Q: The target is a Nif11 domain-containing protein from Halomonas: MEMINQLQEGPTKAFAKHCFEAHSPEELEKAAEGAPDEAEMEHWGINAGQWEEAVTTALADHRAQQE

The starting nanobody, numbered sequentially, is: QVQLQESGGGLVQAGGSLRLSCAASGRTDRLFAMGWFRQAPGKEREFVAAINTRRGTTNYADSVKGRFTISRDNAKNTVYLQMNSLKPEDTAVYYCAAAETAVLREGNVYWGQGTQVTVSS

This is the structural model for those sequences.
């Protein structure tokens, strides 16, 4: 989680850690290609940009581990 | 690996226009953001503009809003910065940047080599 750890402390970082731990790279890639999830944004208290940053950062950390 | 090739820099009079290009090659299918930073002599590198490679949403530094436009080639991997109403304060080396994340952060980007833009009064 090298890139996630560089995020500012707050709900974006917390959601990114959750994404990394709870979802596969394949699930995160599919999510990142679609619209930000409204229920996740509400639950984590984040906006669309923060959602996109968290999901794509978690995906990037998964990809870095696999290489 | 991602390689970025900038072009289009040069010398222009104040009030003029320039269009910068940045072509990405390599593993570009993983990129979620592309954009531009700039660095004037003796100053820190600053964000200029970014475009999301999936949704095409754009965002700009306040100092360039209304004057600069970032766009992306429909075919994919090339972004452009149209710079209008140029001022001497816009003089800088302009760097293309690309990220595998949706936000360009200096620690998480691939960098181009830079292209000089000089705006004379």

A: All structures and binding outcomes here are computed predictions, not laboratory measurements.

Q: The first trial makes R30Q in CDR1 and N52A, R54Y and R55H in CDR2. Arg30, Arg54 and Arg55 form salt bridges with target Glu67, Glu33 and Glu52 respectively; Asn52 grazes Glu52. Is the target held less tightly?

A: Yes, far less tightly, the model predicts. Tyr54 and His55 hydrogen-bond to their glutamates, but all those bridges vanish. Neutral groups probably suit this acidic surface less well.

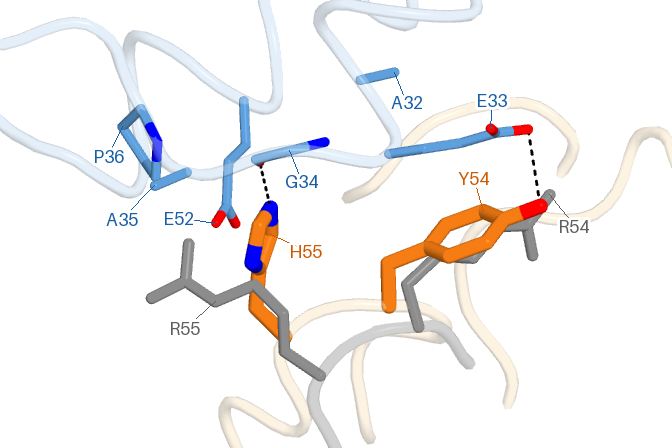
R55H and R54Y near target Glu33 and Glu52, with old side chains gray, new ones orange and target residues blue. Each close-up shows one of several predicted models, with close polar atoms joined by dashes; a bond that most other predictions lack is treated as absent in the text.

Q: Next come R30K, F32Y and E100V. Arg30 meets target Arg63 and Glu67, CDR1's Phe32 rests on target Ala32, Thr56 and Leu59, and CDR3's Glu100 skims Thr56 and Ala60. Is this a stronger binder?

A: No, it is predicted to be weaker. Tyr32 keeps the packing and Val100 hardly engages. Lys30 loses Glu67 yet stays beside positive Arg63, perhaps leaving repulsion uncompensated.

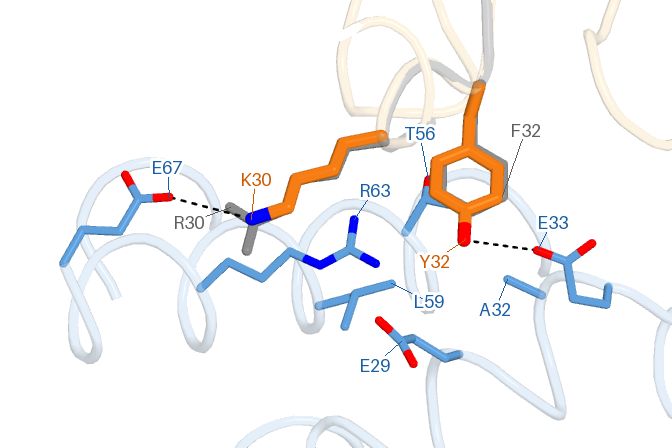
F32Y and R30K near target Leu59, Arg63 and Glu67.

Q: Take R27L, N52K, R55T and T101Y. CDR1's Arg27 pairs with target Glu67, Asn52 and Arg55 meet Glu52, and CDR3's Thr101 touches target Thr57. Does binding worsen or improve?

A: It is expected to worsen greatly, with no reliable pose. Removing both arginines plausibly costs electrostatic anchoring.

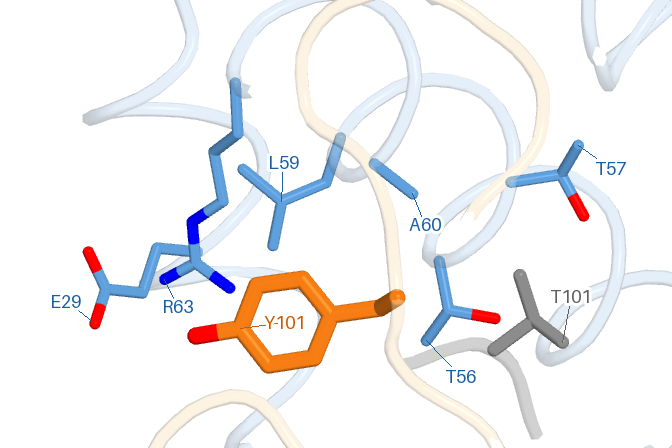
T101Y, overlaid on the incumbent's pose, near target Thr56 and Thr57.

Q: Consider F32L, N52H, A102P and R105Y. Phe32 covers target Leu59 and Asn52 grazes Glu52; in CDR3, Ala102's backbone hydrogen-bonds to target Thr56 and Arg105 pairs with Glu53. Does the grip loosen?

A: Yes, greatly in the prediction, and placement becomes uncertain. Proline cannot donate a backbone hydrogen bond and tyrosine lacks arginine's charge; either could matter.

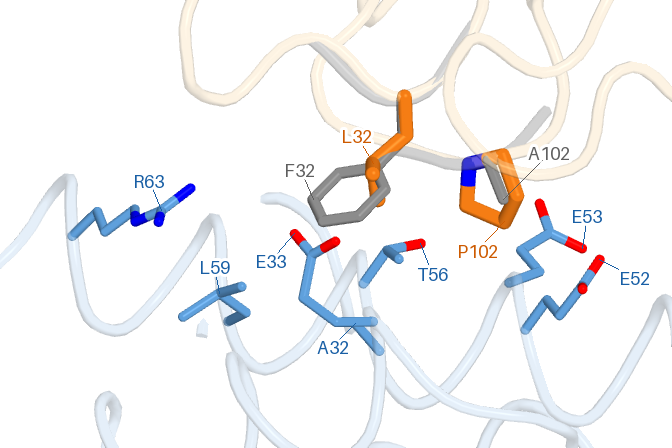
A102P and F32L, overlaid on the incumbent's pose, near target Thr56 and Leu59.

Q: With R30I, N52F and R54G, the outgoing residues meet target Arg63 and Glu67, Glu52, and Glu33 respectively. Is binding stronger?

A: No, it is computed to be much weaker, without a dependable pose. Glycine cannot replace Arg54's salt bridge, one possible cause.

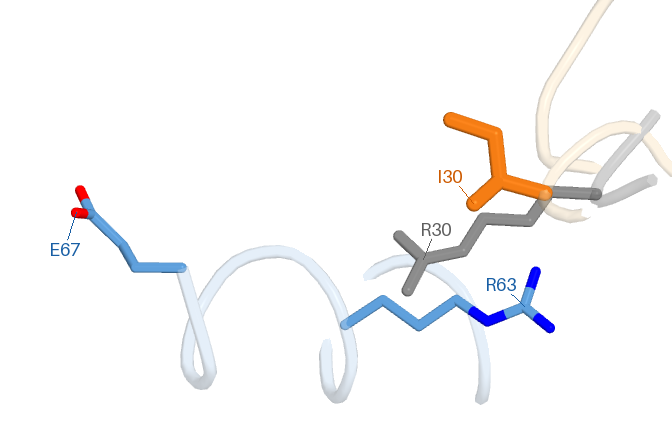
R30I near target Arg63 and Glu67.

Q: What about R30K, R55S and N108R? Arg30 and Arg55 bridge to target Glu67 and Glu52, while CDR3's Asn108 leans on Met3. Worse or better?

A: Much worse, the model suggests, and it cannot settle the complex. R30K keeps a pose in the second trial, so suspicion falls more on the other changes.

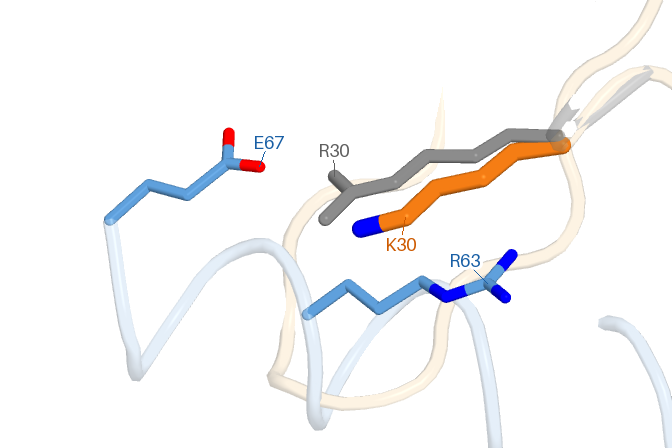
R30K, overlaid on the incumbent's pose, near target Arg63 and Glu67.

Q: Now D29S, R30Y and G107Y. Arg30 lies against target Arg63 and pairs with Glu67; CDR1's Asp29 and CDR3's Gly107 have no lasting contacts. Is the target bound less tightly?

A: No, more tightly by prediction, making this the incumbent. Tyr30 packs on Arg63 without charge repulsion, and Tyr107 reaches target Gln6. Ser29 touches nothing steadily but removes a negative charge near an acidic target. Any of these may help.

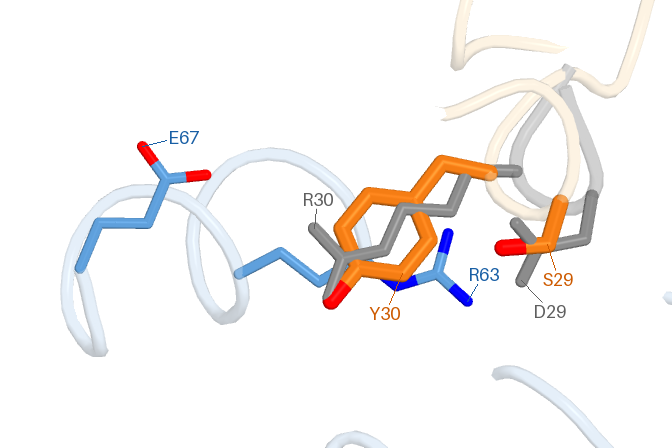
R30Y and D29S near target Arg63 and Glu67.

Q: Building on that, try T53I, T57S and T101I. The binder's Thr53 and Thr57, in CDR2, make no stable contact; Thr101 touches target Thr56 and Thr57. A stronger binder?

A: No, a far weaker one is predicted, with no trustworthy pose. The contacts do not explain it, though the CDR2 threonines might support their loop's shape.

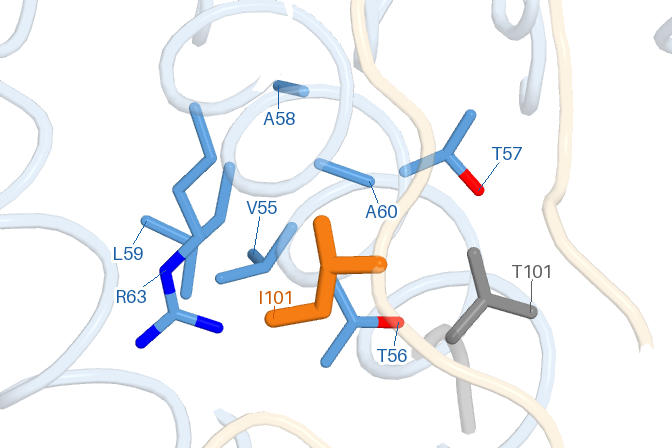
T101I, overlaid on the incumbent's pose, near target Thr56 and Thr57.

Q: Next are Y30G, T101L and N108L. Tyr30 rests on target Arg63, Thr101 on Thr56 and Thr57, and Asn108 brushes Met3. Which way does binding go?

A: Sharply down in the model, leaving the pose unresolved. Glycine gives up the ring's packing and may loosen CDR1.

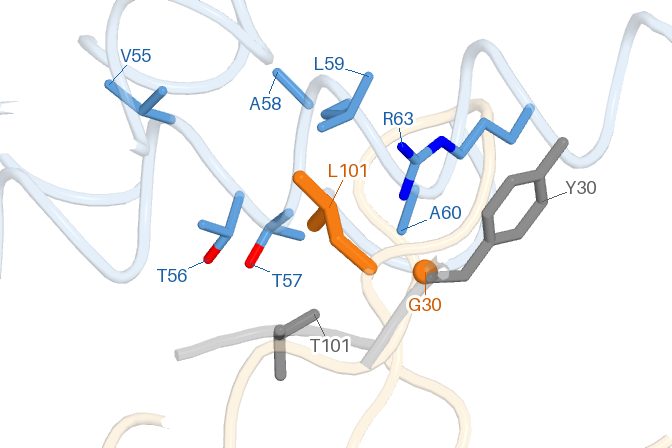
T101L and Y30G, overlaid on the incumbent's pose, near target Thr57 and Arg63.

Q: R27N, T101H and Y107S replace residues touching target Glu67, Thr56 and Thr57, and Gln6 respectively. Is the hold looser?

A: Yes, far looser as computed, and no convincing pose emerges. Losing a salt bridge and an aromatic contact together may be responsible.

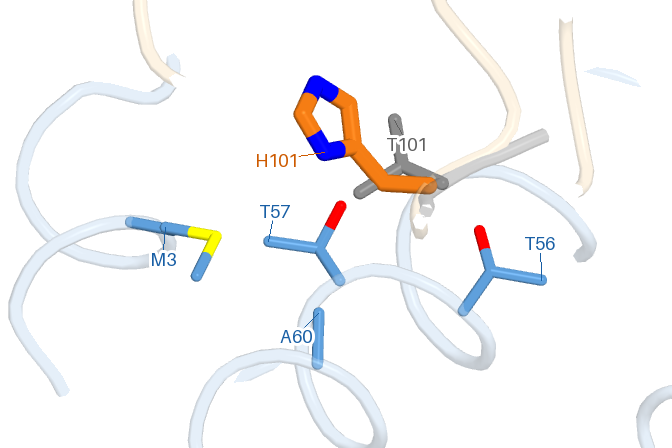
T101H near target Met3, Thr56 and Thr57.

Q: Take R27K, R55G and N108A. Arg27 pairs with target Glu67, Arg55 pairs with Glu52 and lies on Gly34 and Ala35, and Asn108 skims Met3. Is this variant stronger?

A: No, it is expected to be much weaker, its placement unclear. Lysine preserves charge, so stripping away Arg55 seems the likelier cause.

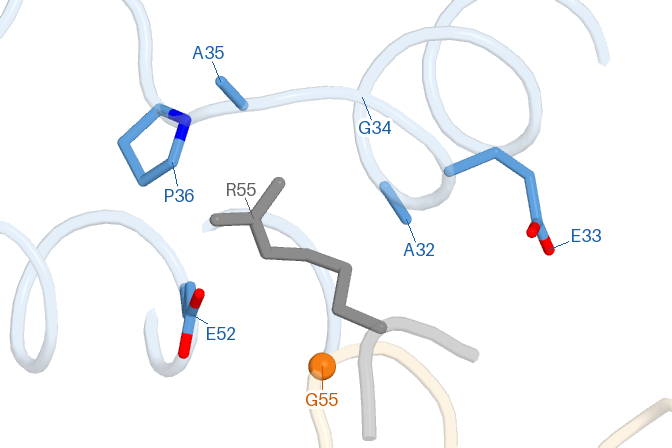
R55G near target Gly34, Ala35 and Glu52.

Q: Then Y30L, F32G, T101I and Y107F. The old residues sit on target Arg63, Leu59, Thr57 and Gln6 respectively. Worse or better?

A: Far worse, predictions indicate, with no reliable arrangement. Removing Phe32's ring probably leaves a gap over the target's helices.

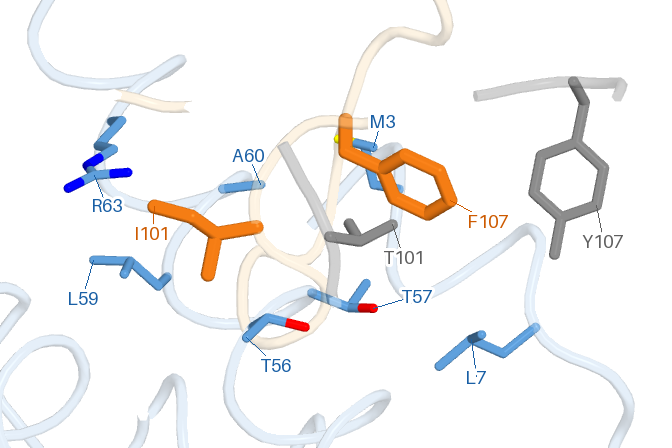
T101I and Y107F, overlaid on the incumbent's pose, near target Met3 and Thr57.

Q: Consider R54H, R55V and Y107I. Arg54 now bridges to target Glu29 and Glu33, Arg55 to Glu52, and Tyr107 touches Gln6. Does binding loosen?

A: Yes, by a large predicted margin. Ile107 still touches Gln6 and His54 packs on Glu33, but Val55 hardly reaches the target. The lost CDR2 salt bridges are the likely explanation.

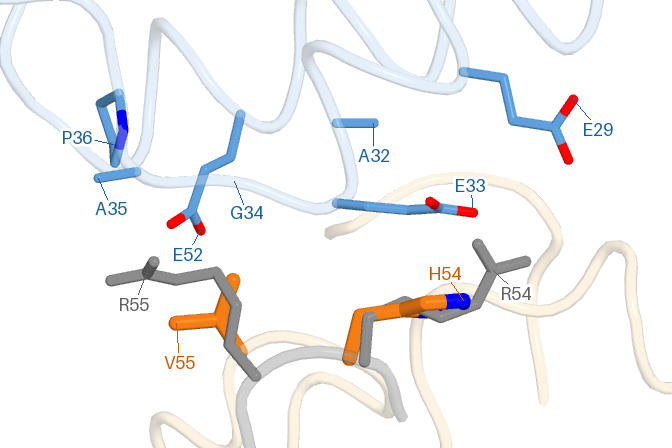
R55V and R54H near target Glu29, Glu33 and Glu52.

Q: Now T28V in CDR1, with A99S, T101I and V109A in CDR3. Only Thr101 has steady contacts, with target Thr56 and Thr57. A stronger binder?

A: Yes, stronger in the prediction, and it becomes the incumbent. Ile101 packs against target Met3, Glu53 and Thr57, and Tyr107 also reaches Met3; the other new residues stay off the interface. Added nonpolar packing may help, but T101I also appears in two much poorer variants, so its companions matter.

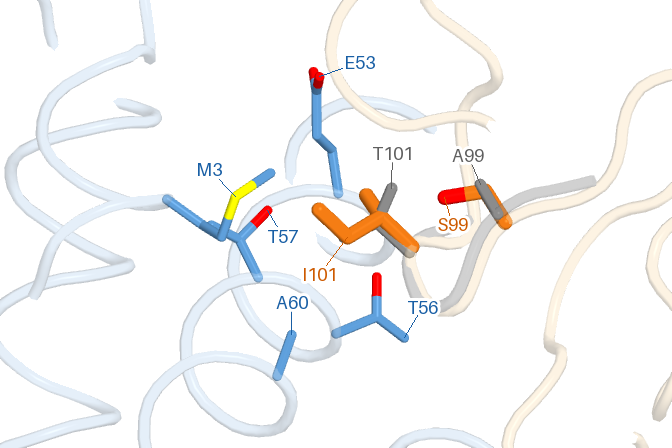
T101I and A99S near target Met3, Glu53 and Thr57.

Q: From there, try Y30R, F32Y, I101T and Y107Q. Tyr30 meets target Arg63, Phe32 covers Leu59, and Ile101 and Tyr107 share Met3. Worse or better?

A: Worse, the model says. Tyr32 adds a hydrogen bond to target Glu33, but Arg30 faces Arg63's like charge, positions 101 and 107 lose Met3, and Arg54 loses Glu29. These losses apparently outweigh the gains.

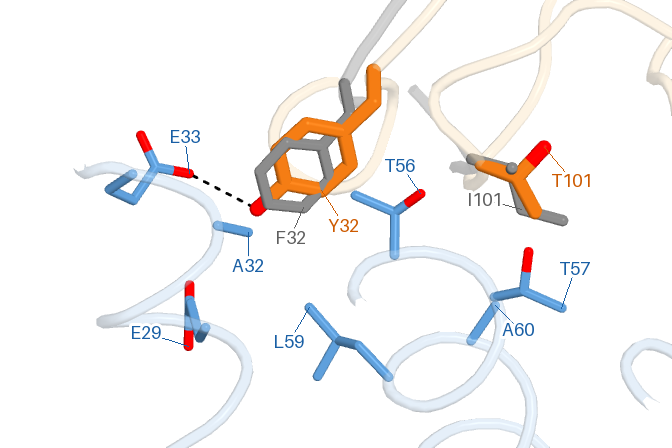
F32Y and I101T near target Glu33, Thr57 and Leu59.

Q: Take F32L, R55Y and R105Q. Phe32 lies on target Ala32, Thr56 and Leu59; the arginines pair with Glu52 and Glu53. Is the target held less tightly?

A: Yes, much less, by computation, and the pose is undetermined. Neutralizing both partners of these neighboring glutamates is a plausible cause.

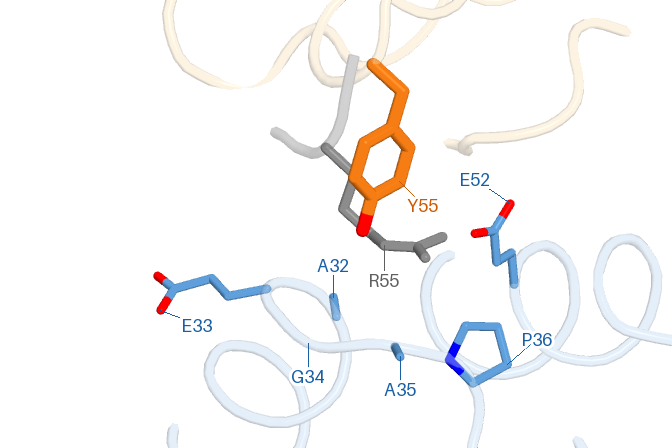
R55Y near target Glu33, Ala35 and Glu52.

Q: Consider R27Y, Y30D, I101S and A102Y. Arg27 pairs with target Glu67, Tyr30 touches Arg63, Ile101 reaches Met3, and Ala102 fits against Glu52 and Thr56. Is this stronger?

A: No, it is predicted far weaker, with no credible pose. Tyrosine may crowd Ala102's site, while the other changes forfeit positive charge and packing.

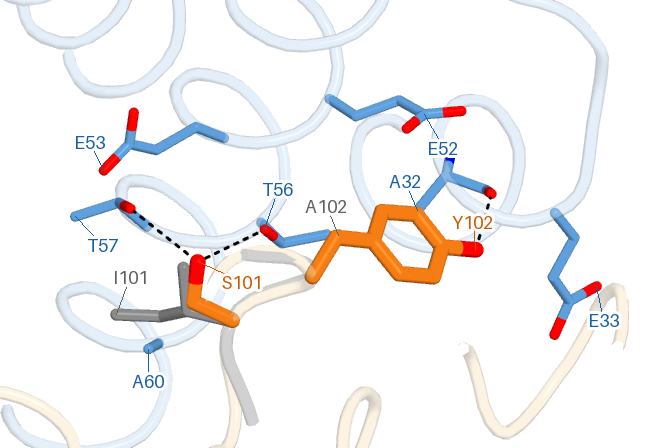
A102Y and I101S near target Glu52, Thr56 and Thr57.

Q: Which design comes out best?

A: The fourteenth trial's, carrying T28V, D29S, R30Y, A99S, T101I, G107Y and V109A. It has a confident modelled interface and is predicted to bind far better than the start: QVQLQESGGGLVQAGGSLRLSCAASGRVSYLFAMGWFRQAPGKEREFVAAINTRRGTTNYADSVKGRFTISRDNAKNTVYLQMNSLKPEDTAVYYCAASEIAVLREYNAYWGQGTQVTVSS

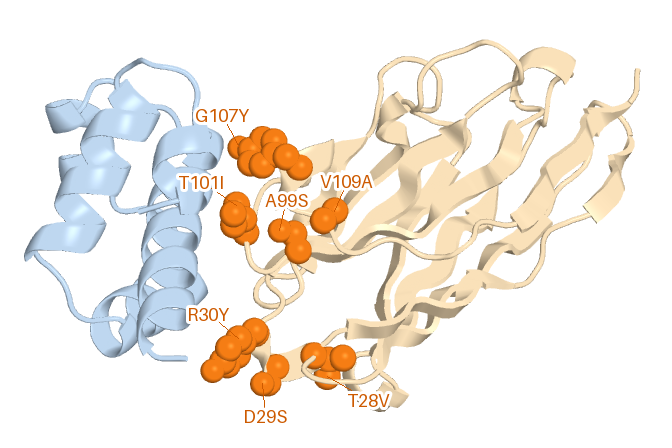
The final complex, with the target pale blue, the binder pale orange and changed side chains as orange spheres.

Q: What does this target want from a binder?

A: The predictions favor arginines facing its glutamates: Arg27 at Glu67, Arg54 at Glu29 and Glu33, Arg55 at Glu52, and Arg105 at Glu53. They also favor close packing, with Phe32 on target Ala32, Thr56 and Leu59, small Ala102 hydrogen-bonding through its backbone to Thr56, and Val103 on Glu53. Uncharged Tyr30 suits target Arg63, while Ile101 and Tyr107 cover Met3.

They disfavor replacing those arginines, shrinking Phe32, or putting proline or tyrosine at 102. Since changes always come in groups, each preference remains an inference.